A single proline sits in a helix at one edge of this site, a small nonpolar landmark on a surface crowded with charged side chains. The target is a bacterial DUF296 domain-containing protein, and the binder is an antibody Fv. Every structure and binding outcome described here is computed, not measured.

Target sequence: MKFQFTPEKIREIEKVLETKFTKKGNVYRAVMDNESENRRLSLEIYPDIKIGEKTGNLISIFTTGAHIQLHFCAGFVASDFLGEVTFFGQHAGRLSGIVVEKQAACSVFTNVDTGLLSGDFEKLAPEVMLSGIALSLTEPLLDKNDSQ

Starting Fv: VH: EVQLQQSGPELVQPGASVKISCKTSGYTFTDYNIHWVKQSHGKSLEWIGGINTEDGFTSYKQSFKDKATLTVDKSSSTAYMELNSLTSEDSAVYYCATEDGEYWGQGTLVTVSA VL: DILLTQSPAILSVSPGERVSFSCRASQSVEVDLHWFQQRINGSPRLLIEYVDTLISGIPSRFSGSGSGTDFTLTINSVESEDIADYYCQQDRSYPYTFGSGTKLEIK

Folding the sequences together gives this model.
């Protein structure tokens, strides 16, 4: 069954990120702000649009210094505990995605081989598999934040 | 061209109900959520509530929760607000608008006679 | 509910003057603060979203600033067509709320 961004799924994302989406055309847009870190992040979700000759979900993120896109988003994992939502796409057993945090920060991961994770991830629900990947990826980000 | 066309003025008795329509055109109806605003004396704007046009999920200001009922009809691209148990305090202009605030109806005057 | 207090209630200025509209929120709305214009007998018109982002088609003499609880709408050089009521509005928290409004008059 093809993944779709339903209103219920959008409200789930709103709750975890503590933000609100405004629907403007066929686009969900949220603007997130972190006053103490002087960061602003625009998150746009384009459900089921044309991307080249195919249709798919597009995640577009605009920050002060970057414009980041995930083409053909196949789902998301929301962590209320971490205040994070991970949008992901999958090709040939490899995952790429964007982690968005309620503190108006984001990070990307690409080309993660699902076979490098512990357990039998090919038999798990995508939500369980991606939660394991998200925890694995956040560790390097935490180690690197000391430099800037 | 995007348009939100509201139903015409209502003159009603206390205790009655009215149902205001907001017919949209120029865009795909489910591309915008619809919210409703009350304006008394031409100066004050008060948010009543909103409705998700895809699944009908509603949010209301607490003071309007028992006063207003929001619905949509996707087949006619029309949003509705029903106001019940009207009193003179409900006399106002009522607007429908897209949630982002960019498109507004022309307003519907409701007058509740004493 | 988040109360938005606008001051002053009435601004009376000459054409070409710079004017500023104040909006103060009872608690932080971060950047979820928007400005509307309403001419007599007209519907509200969105001018600025998210504090400082001008809506397409709005003249560049309009600008916005602020964050948290204190916000300002500015018209650099007032024109006669700017005669209207001006409202701030927040959508950070339900229920959405509007400010009390400021009336702009040209003397």
């Amino acid at each position: 069954m093809k993944f779709q961004f339903t209103p219920e799924k959008i409200r789930e994302i709103e709750k975890v990120l503590e933000t609100k989406f405004t629907k403007k055309g066929n686009v969900y847009r949220a603007v997130m702000d972190n006053e103490s870190e002087n960061r602003r992040l625009s998150l746009e979700i384009y459900p089921d649009i044309k991307i080249g000759e195919k249709t798919g979900n597009l995640i577009s993120i605009f920050t002060t210094g970057a414009h980041i896109q995930l083409h053909f988003c196949a789902g998301f994992v929301a962590s209320d505990f971490l205040g994070e939502v991970t949008f992901f796409g999958q090709h040939a057993g490899r995952l790429s995605g964007i982690v968005v945090e309620k503190q108006a920060a984001c990070s990307v991961f690409t080309n993660v081989d699902t076979g490098l994770l512990s357990g039998d991830f090919e038999k798990l629900a995508p939500e369980v598999m991606l939660s394991g990947i998200a925890l694995s990826l956040t560790e390097p980000l935490l180690d690197k934040n000391d430099s800037q | 061209e995007v348009q939100l066309q509201q139903s015409g003025p209502e003159l009603v008795q206390p205790g009655a109900s009215v149902k205001i329509s907001c017919k949209t055109s120029g865009y795909t109806f489910t591309d915008y959520n619809i919210h409703w605003v009350k304006q008394s004396h031409g100066k004050s704007l008060e948010w009543i509530g909103g409705i998700n046009t895809e699944d009908g999920f509603t949010s209301y200001k607490q003071s309007f929760k028992d006063k207003a009922t929001l619905t949509v009809d996707k087949s006619s691209s029309t949003a509705y607000m029903e106001l019940n148990s009207l009193t003179s305090e409900d006399s106002a202009v009522y607007y429908c608008a897209t949630e982002d605030g960019e498109y507004w109806g022309q307003g519907t005057l409701v007058t509740v006679s004493a | 509910d988040i109360l938005l207090t606008q001051s002053p209630a009435i601004l009376s200025v000459s054409p070409g003057e710079r004017v500023s509209f104040s909006c103060r929120a009872s608690q932080s709305v971060e950047v979820d603060l928007h400005w509307f214009q309403q001419r007599i007998n007209g519907s509200p018109r969105l001018l600025i979203e998210y504090v400082d982002t001008l809506i397409s088609g709005i003249p560049s003499r309009f600008s916005g600033s602020g964050s948290g609880t204190d916000f300002t709408l500015t018209i650099n050089s007032v024109e006669s067509e700017d005669i209207a009521d001006y409202y701030c509005q927040q959508d950070r928290s339900y229920p959405y709320t509007f400010g009390s409004g400021t009336k702009l008059e040209i003397k």

Numbering runs sequentially along each chain and follows no antibody scheme. At the start, the heavy chain covers target Pro7 and Arg11 in the helix and the stretch from Lys23 to Gly25. The light chain meets target strand residues Arg29, Val31, Asp33 and Arg40, and reaches a loop bearing Glu18 and Lys20. Each round modifies the working design, the best so far, and is judged against it.

## Round 1: heavy Glu54Ile

Heavy Glu54Ile, in CDR-H2, is predicted to diminish binding. The glutamate rests on target Pro7, forms a salt bridge with Lys23 and hydrogen-bonds to Tyr28. Isoleucine cannot supply the polar interactions, which may matter in this background, but the variant cannot be placed reliably enough to tell. The starting design stays.

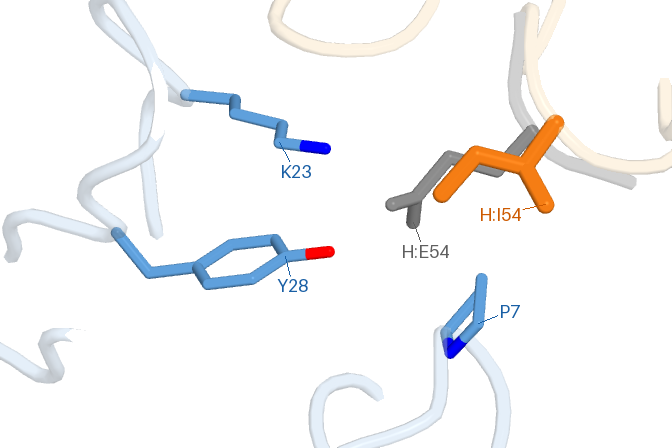
Heavy Glu54Ile overlaid on the earlier design's pose near target Pro7, Lys23 and Tyr28, with the old side chain gray, the new one orange and target residues blue. Dashes in these pictures mark polar contacts in a single prediction; the text counts only contacts that most of the models share.

## Round 2: heavy Asn52Ile and Glu99Leu, light Ser93Asp

The calculation disfavors heavy Asn52Ile and Glu99Leu combined with light Ser93Asp. Heavy Asn52 in CDR-H2 lies against target Pro7, heavy Glu99 in CDR-H3 grazes Phe21 through Lys23, and light Ser93 in CDR-L3 has no consistent partner. Without a dependable model of the variant, the cause stays open, and the set is dropped.

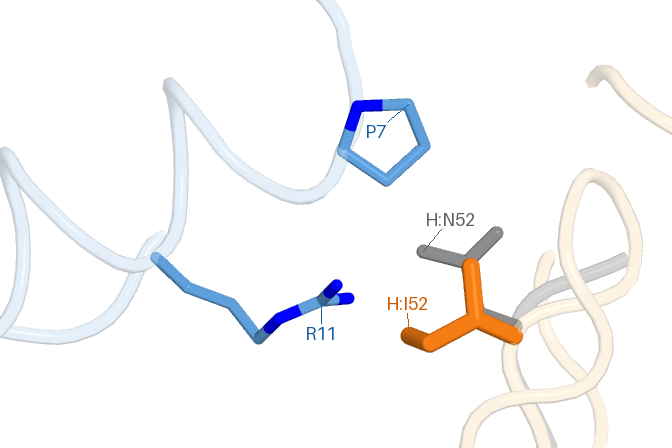
Heavy Asn52Ile with target Pro7 and Arg11.

## Round 3: light Thr53Glu

For light Thr53Glu, in CDR-L2, the predicted effect is strongly positive. Threonine makes no lasting contact, whereas glutamate forms salt bridges with target Arg29 and Arg40. Its length and negative charge appear well matched to these strand arginines.

Elsewhere, light Asp91 gains packing and a salt bridge with target Lys20 as light Tyr94 leaves it. Heavy Glu99 gains a hydrogen bond to the target Lys23 backbone, and heavy Glu54 loses its bond to Tyr28. Light Glu53 enters the working design.

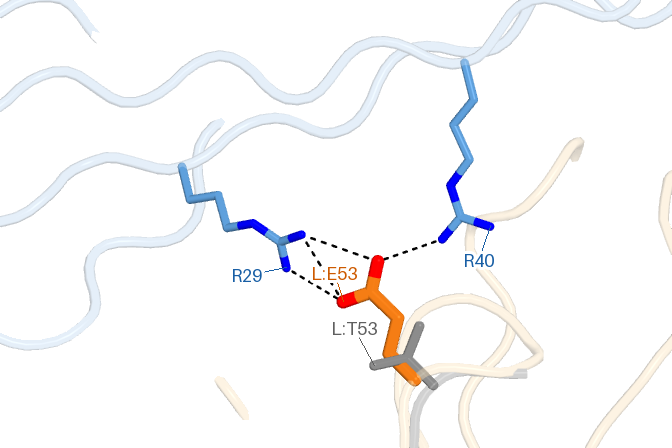
Light Thr53Glu with target Arg29 and Arg40.

## Round 4: heavy Tyr32Phe and Glu54Gln, light Val31Ile

Together, heavy Tyr32Phe, heavy Glu54Gln and light Val31Ile are predicted to diminish binding sharply. Heavy Tyr32 in CDR-H1 covers target Lys24 and Gly25, heavy Glu54 pairs with Lys23, and light Val31 in CDR-L1 leans on Asp33. The substitutions look mild, removing a hydroxyl, neutralizing a charge and adding a carbon, yet no convincing pose emerges. None can be singled out, and none is kept.

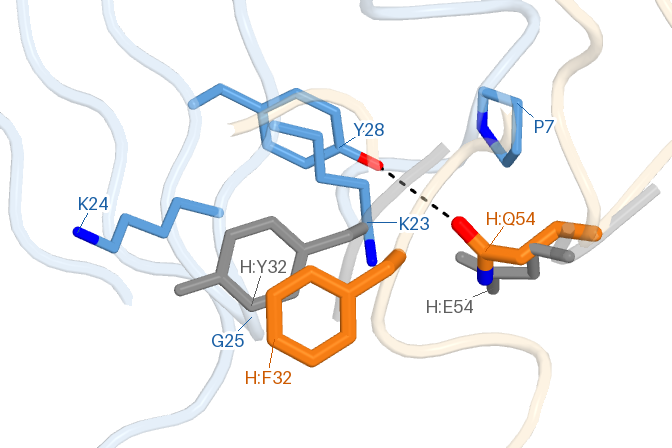
Heavy Glu54Gln and Tyr32Phe with target Pro7, Lys23, Lys24, Gly25 and Tyr28.

## Round 5: heavy Asp55Glu

Heavy Asp55Glu, in CDR-H2, has a negative predicted effect. Either acid packs against target Pro7 and forms a salt bridge with Arg11, so the local contacts do not explain it. Heavy Glu99 does lose its hydrogen bond to the target Lys23 backbone, perhaps because the longer side chain nudges the heavy chain. Aspartate remains.

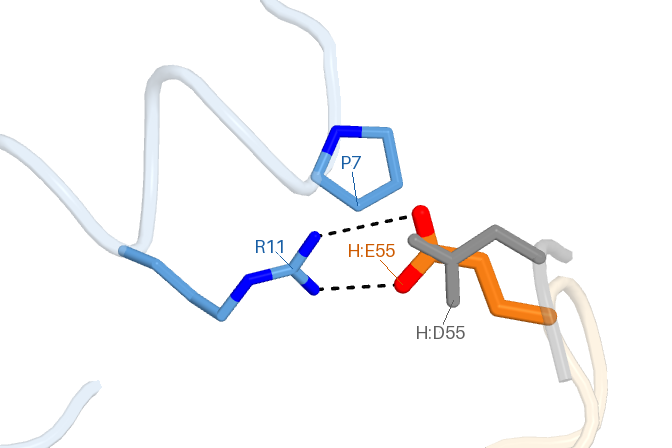
Heavy Asp55Glu with target Pro7 and Arg11.

## Round 6: light Glu53Leu

Light Glu53Leu is heavily disfavored by the calculation. Leucine only brushes target Arg29 and Arg40, where glutamate makes salt bridges, and light Asp91 lets go of Lys20. Heavy Glu54 regains target Tyr28, heavy Asp31 reaches Asn26 and light Tyr94 returns to Lys20, evidently without compensating. Since threonine and leucine both fare much worse than glutamate, charge probably matters more here than bulk. Glutamate stays.

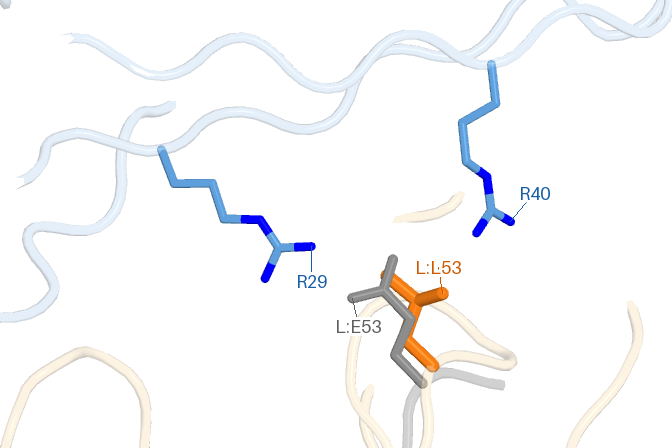
Light Glu53Leu with target Arg29 and Arg40.

## Round 7: heavy Tyr32Glu

With heavy Tyr32Glu, the predicted effect is strongly negative. An acid near target Lys24 might seem attractive, but it removes the ring that lies over Lys24 and Gly25. That flat packing surface may be what this spot needs, although the variant's pose is too uncertain to confirm it. Tyrosine is retained.

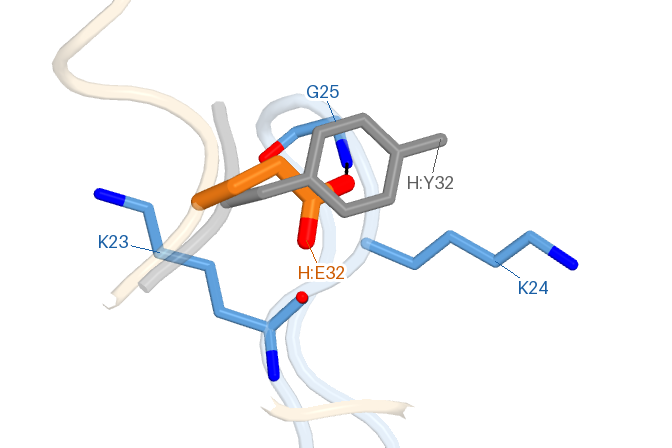
Heavy Tyr32Glu with target Lys23, Lys24 and Gly25.

## Round 8: heavy Thr30Trp

Heavy Thr30Trp, in CDR-H1, leaves predicted binding essentially unchanged. Both residues make a backbone hydrogen bond to target Lys23, and the large indole finds no new partner. The side chain seems to contribute little, and the working design keeps threonine.

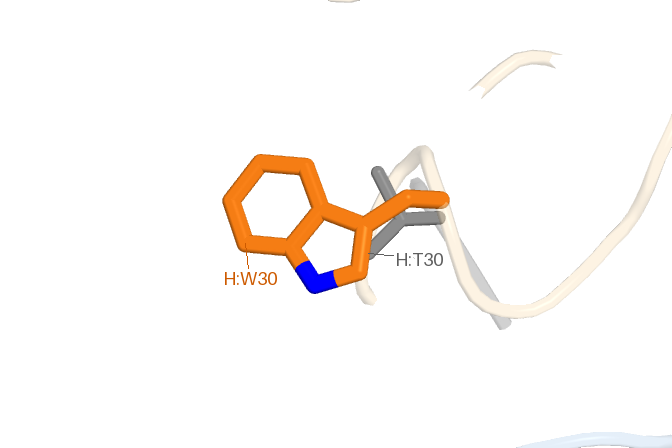
Heavy Thr30Trp, with no target residue close enough to be drawn.

## Round 9: light Glu30Asp, Val31Pro and Tyr96Trp

Light Glu30Asp, Val31Pro and Tyr96Trp are disfavored by the calculation as a group. In CDR-L1, light Glu30 only skims target Asp33, while the aspartate sits near the like charges of Asp33 and Glu35. The proline keeps valine's packing on target Asp33 and adds target Val31.

In CDR-L3, tryptophan gives up the tyrosine's contact with target Lys20. Light Tyr94 moves onto that lysine, but light Asp91 loses it, and light Arg92 loses its hydrogen bond to the target Glu18 backbone. Repulsion and a loosened CDR-L3 are both plausible causes, and the group is set aside.

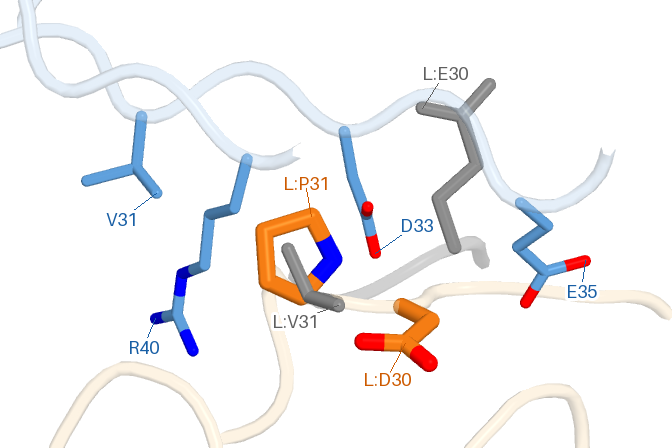
Light Val31Pro and Glu30Asp with target Val31, Asp33, Glu35 and Arg40.

## Round 10: heavy Asp31Phe

The predicted effect of heavy Asp31Phe, in CDR-H1, is neutral. Phenylalanine preserves the packing and main-chain hydrogen bond with target Gly25 and also touches Asn26, while light Tyr50 picks up target Arg29. The backbone interaction, available to either residue, may count for more than the added surface. Aspartate stays.

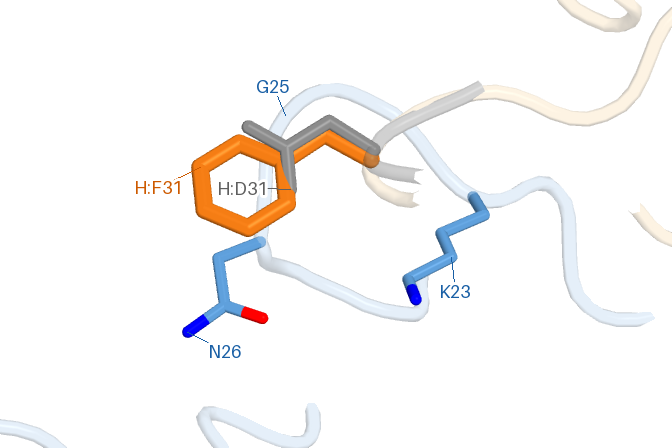
Heavy Asp31Phe with target Lys23, Gly25 and Asn26.

## Round 11: light Glu30Arg

Light Glu30Arg is predicted to boost binding. Where glutamate hardly meets target Asp33, arginine packs against it, forms a salt bridge and hydrogen-bonds to its backbone. Reversing the charge probably suits this acidic corner of an otherwise largely basic site. Light Arg30 joins the working design.

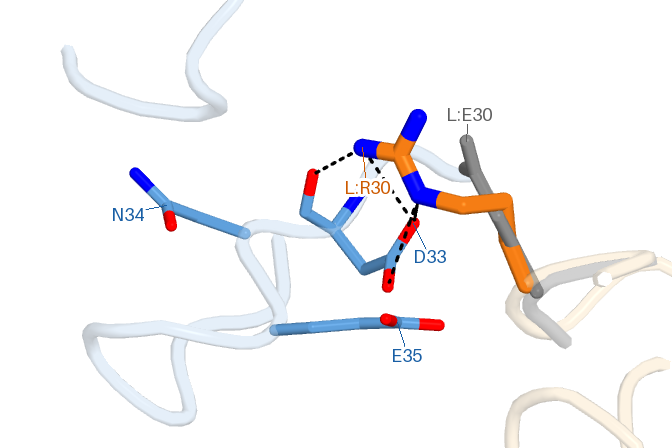
Light Glu30Arg with target Asp33, Asn34 and Glu35.

## Round 12: heavy Glu54Ile and Asp100Ser, light Asp32Asn

The calculation favors heavy Glu54Ile and Asp100Ser together with light Asp32Asn. Isoleucine packs on target Pro7 and Lys23, giving up the salt bridge, and heavy Asp31 now pairs with that lysine instead. Serine in CDR-H3 keeps aspartate's packing on target Lys24. Asparagine in CDR-L1 still grazes target Val31 and now Lys20 too. Light Val31 gains contact with target Val31, while heavy Glu99 loses its bond to the Lys23 backbone.

Glu54Ile alone is disfavored in the starting design, so its effect may depend on context, or its companions may outweigh a cost. Removing acids could ease repulsion within an acid-rich binding surface, but no single substitution can be credited. All three are carried forward.

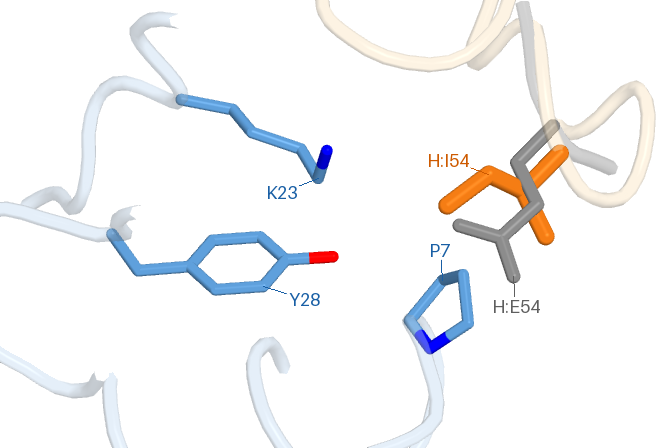
Heavy Glu54Ile with target Pro7, Lys23 and Tyr28.

## Round 13: heavy Phe57Pro, light Arg30Val and Arg92Thr

The predicted effect is negative for heavy Phe57Pro with light Arg30Val and Arg92Thr. Proline in CDR-H2 scarcely reaches target Arg11, against which phenylalanine packs, and heavy Asn52 comes off Pro7. Valine still touches target Asp33 but lacks arginine's salt bridge and hydrogen bond. Threonine loses the bond to the target Glu18 backbone. Any of these losses could contribute, and the working design stands.

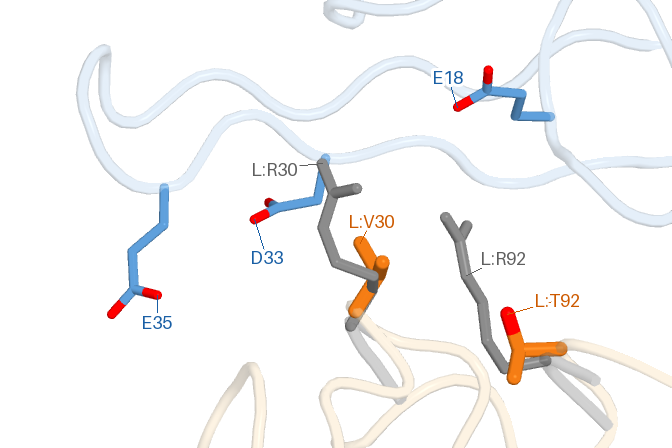
Light Arg30Val and Arg92Thr with target Glu18, Asp33 and Glu35.

## Round 14: heavy Asp31Glu

Heavy Asp31Glu makes no appreciable difference to predicted binding. Glutamate keeps the packing and main-chain bond with target Gly25 but drops the salt bridge to Lys23, while light Ser67 gains a hydrogen bond to target Glu35. As with phenylalanine, the preserved backbone contact may explain the tolerance. Aspartate is kept.

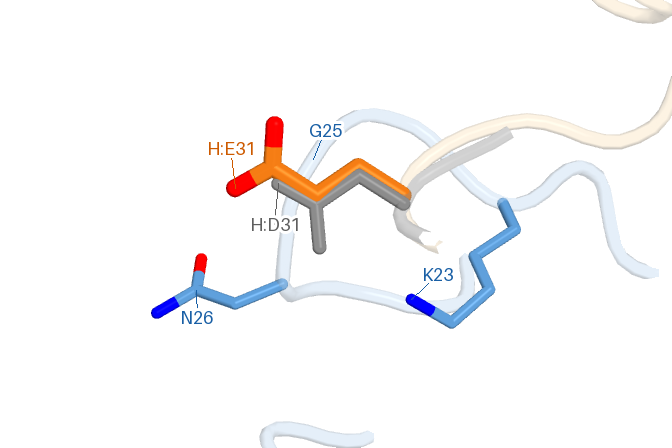
Heavy Asp31Glu with target Lys23, Gly25 and Asn26.

## What the target wants

The best design overall comes from round 12, with heavy Glu54Ile and Asp100Ser and light Glu30Arg, Asp32Asn and Thr53Glu. It is predicted to bind far better than the start, with a confidently modelled interface.

Final Fv: VH: EVQLQQSGPELVQPGASVKISCKTSGYTFTDYNIHWVKQSHGKSLEWIGGINTIDGFTSYKQSFKDKATLTVDKSSSTAYMELNSLTSEDSAVYYCATESGEYWGQGTLVTVSA VL: DILLTQSPAILSVSPGERVSFSCRASQSVRVNLHWFQQRINGSPRLLIEYVDELISGIPSRFSGSGSGTDFTLTINSVESEDIADYYCQQDRSYPYTFGSGTKLEIK

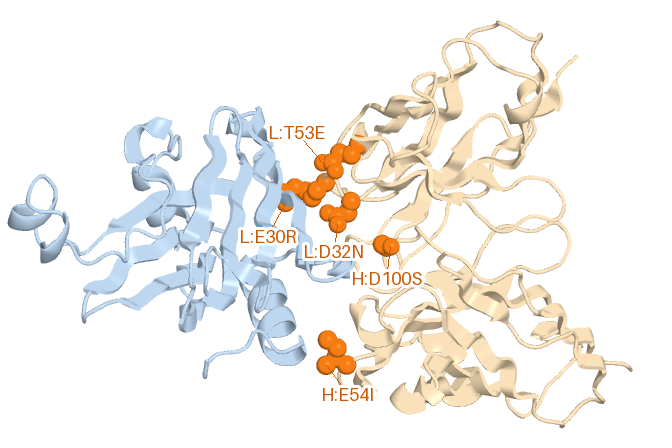
The whole final complex, with the target pale blue, the binder pale orange and side chains that differ from the start as orange spheres.

The predictions favor charge matched locally to the target. The clearest cases are glutamate at light 53, between target Arg29 and Arg40, and arginine at light 30, facing Asp33. Light Glu49 and Asp52 also pair with those arginines in the model, though neither is tested.

On the heavy chain, the calculation prefers tyrosine at 32 over target Lys24 and Gly25, and the shorter acid at 55 beside Arg11. Heavy 30 and 31 bond through their backbones and tolerate the side chains tried. Heavy Ile54, heavy Ser100 and light Asn32 are supported only as a set. Heavy Phe57, light Arg92 and light Tyr96 make modelled contacts that seem worth preserving, though they change only in combinations.

The predictions argue against leucine or threonine at light 53, an acid at light 30, and trading the heavy Tyr32 ring for glutamate, even with a lysine nearby.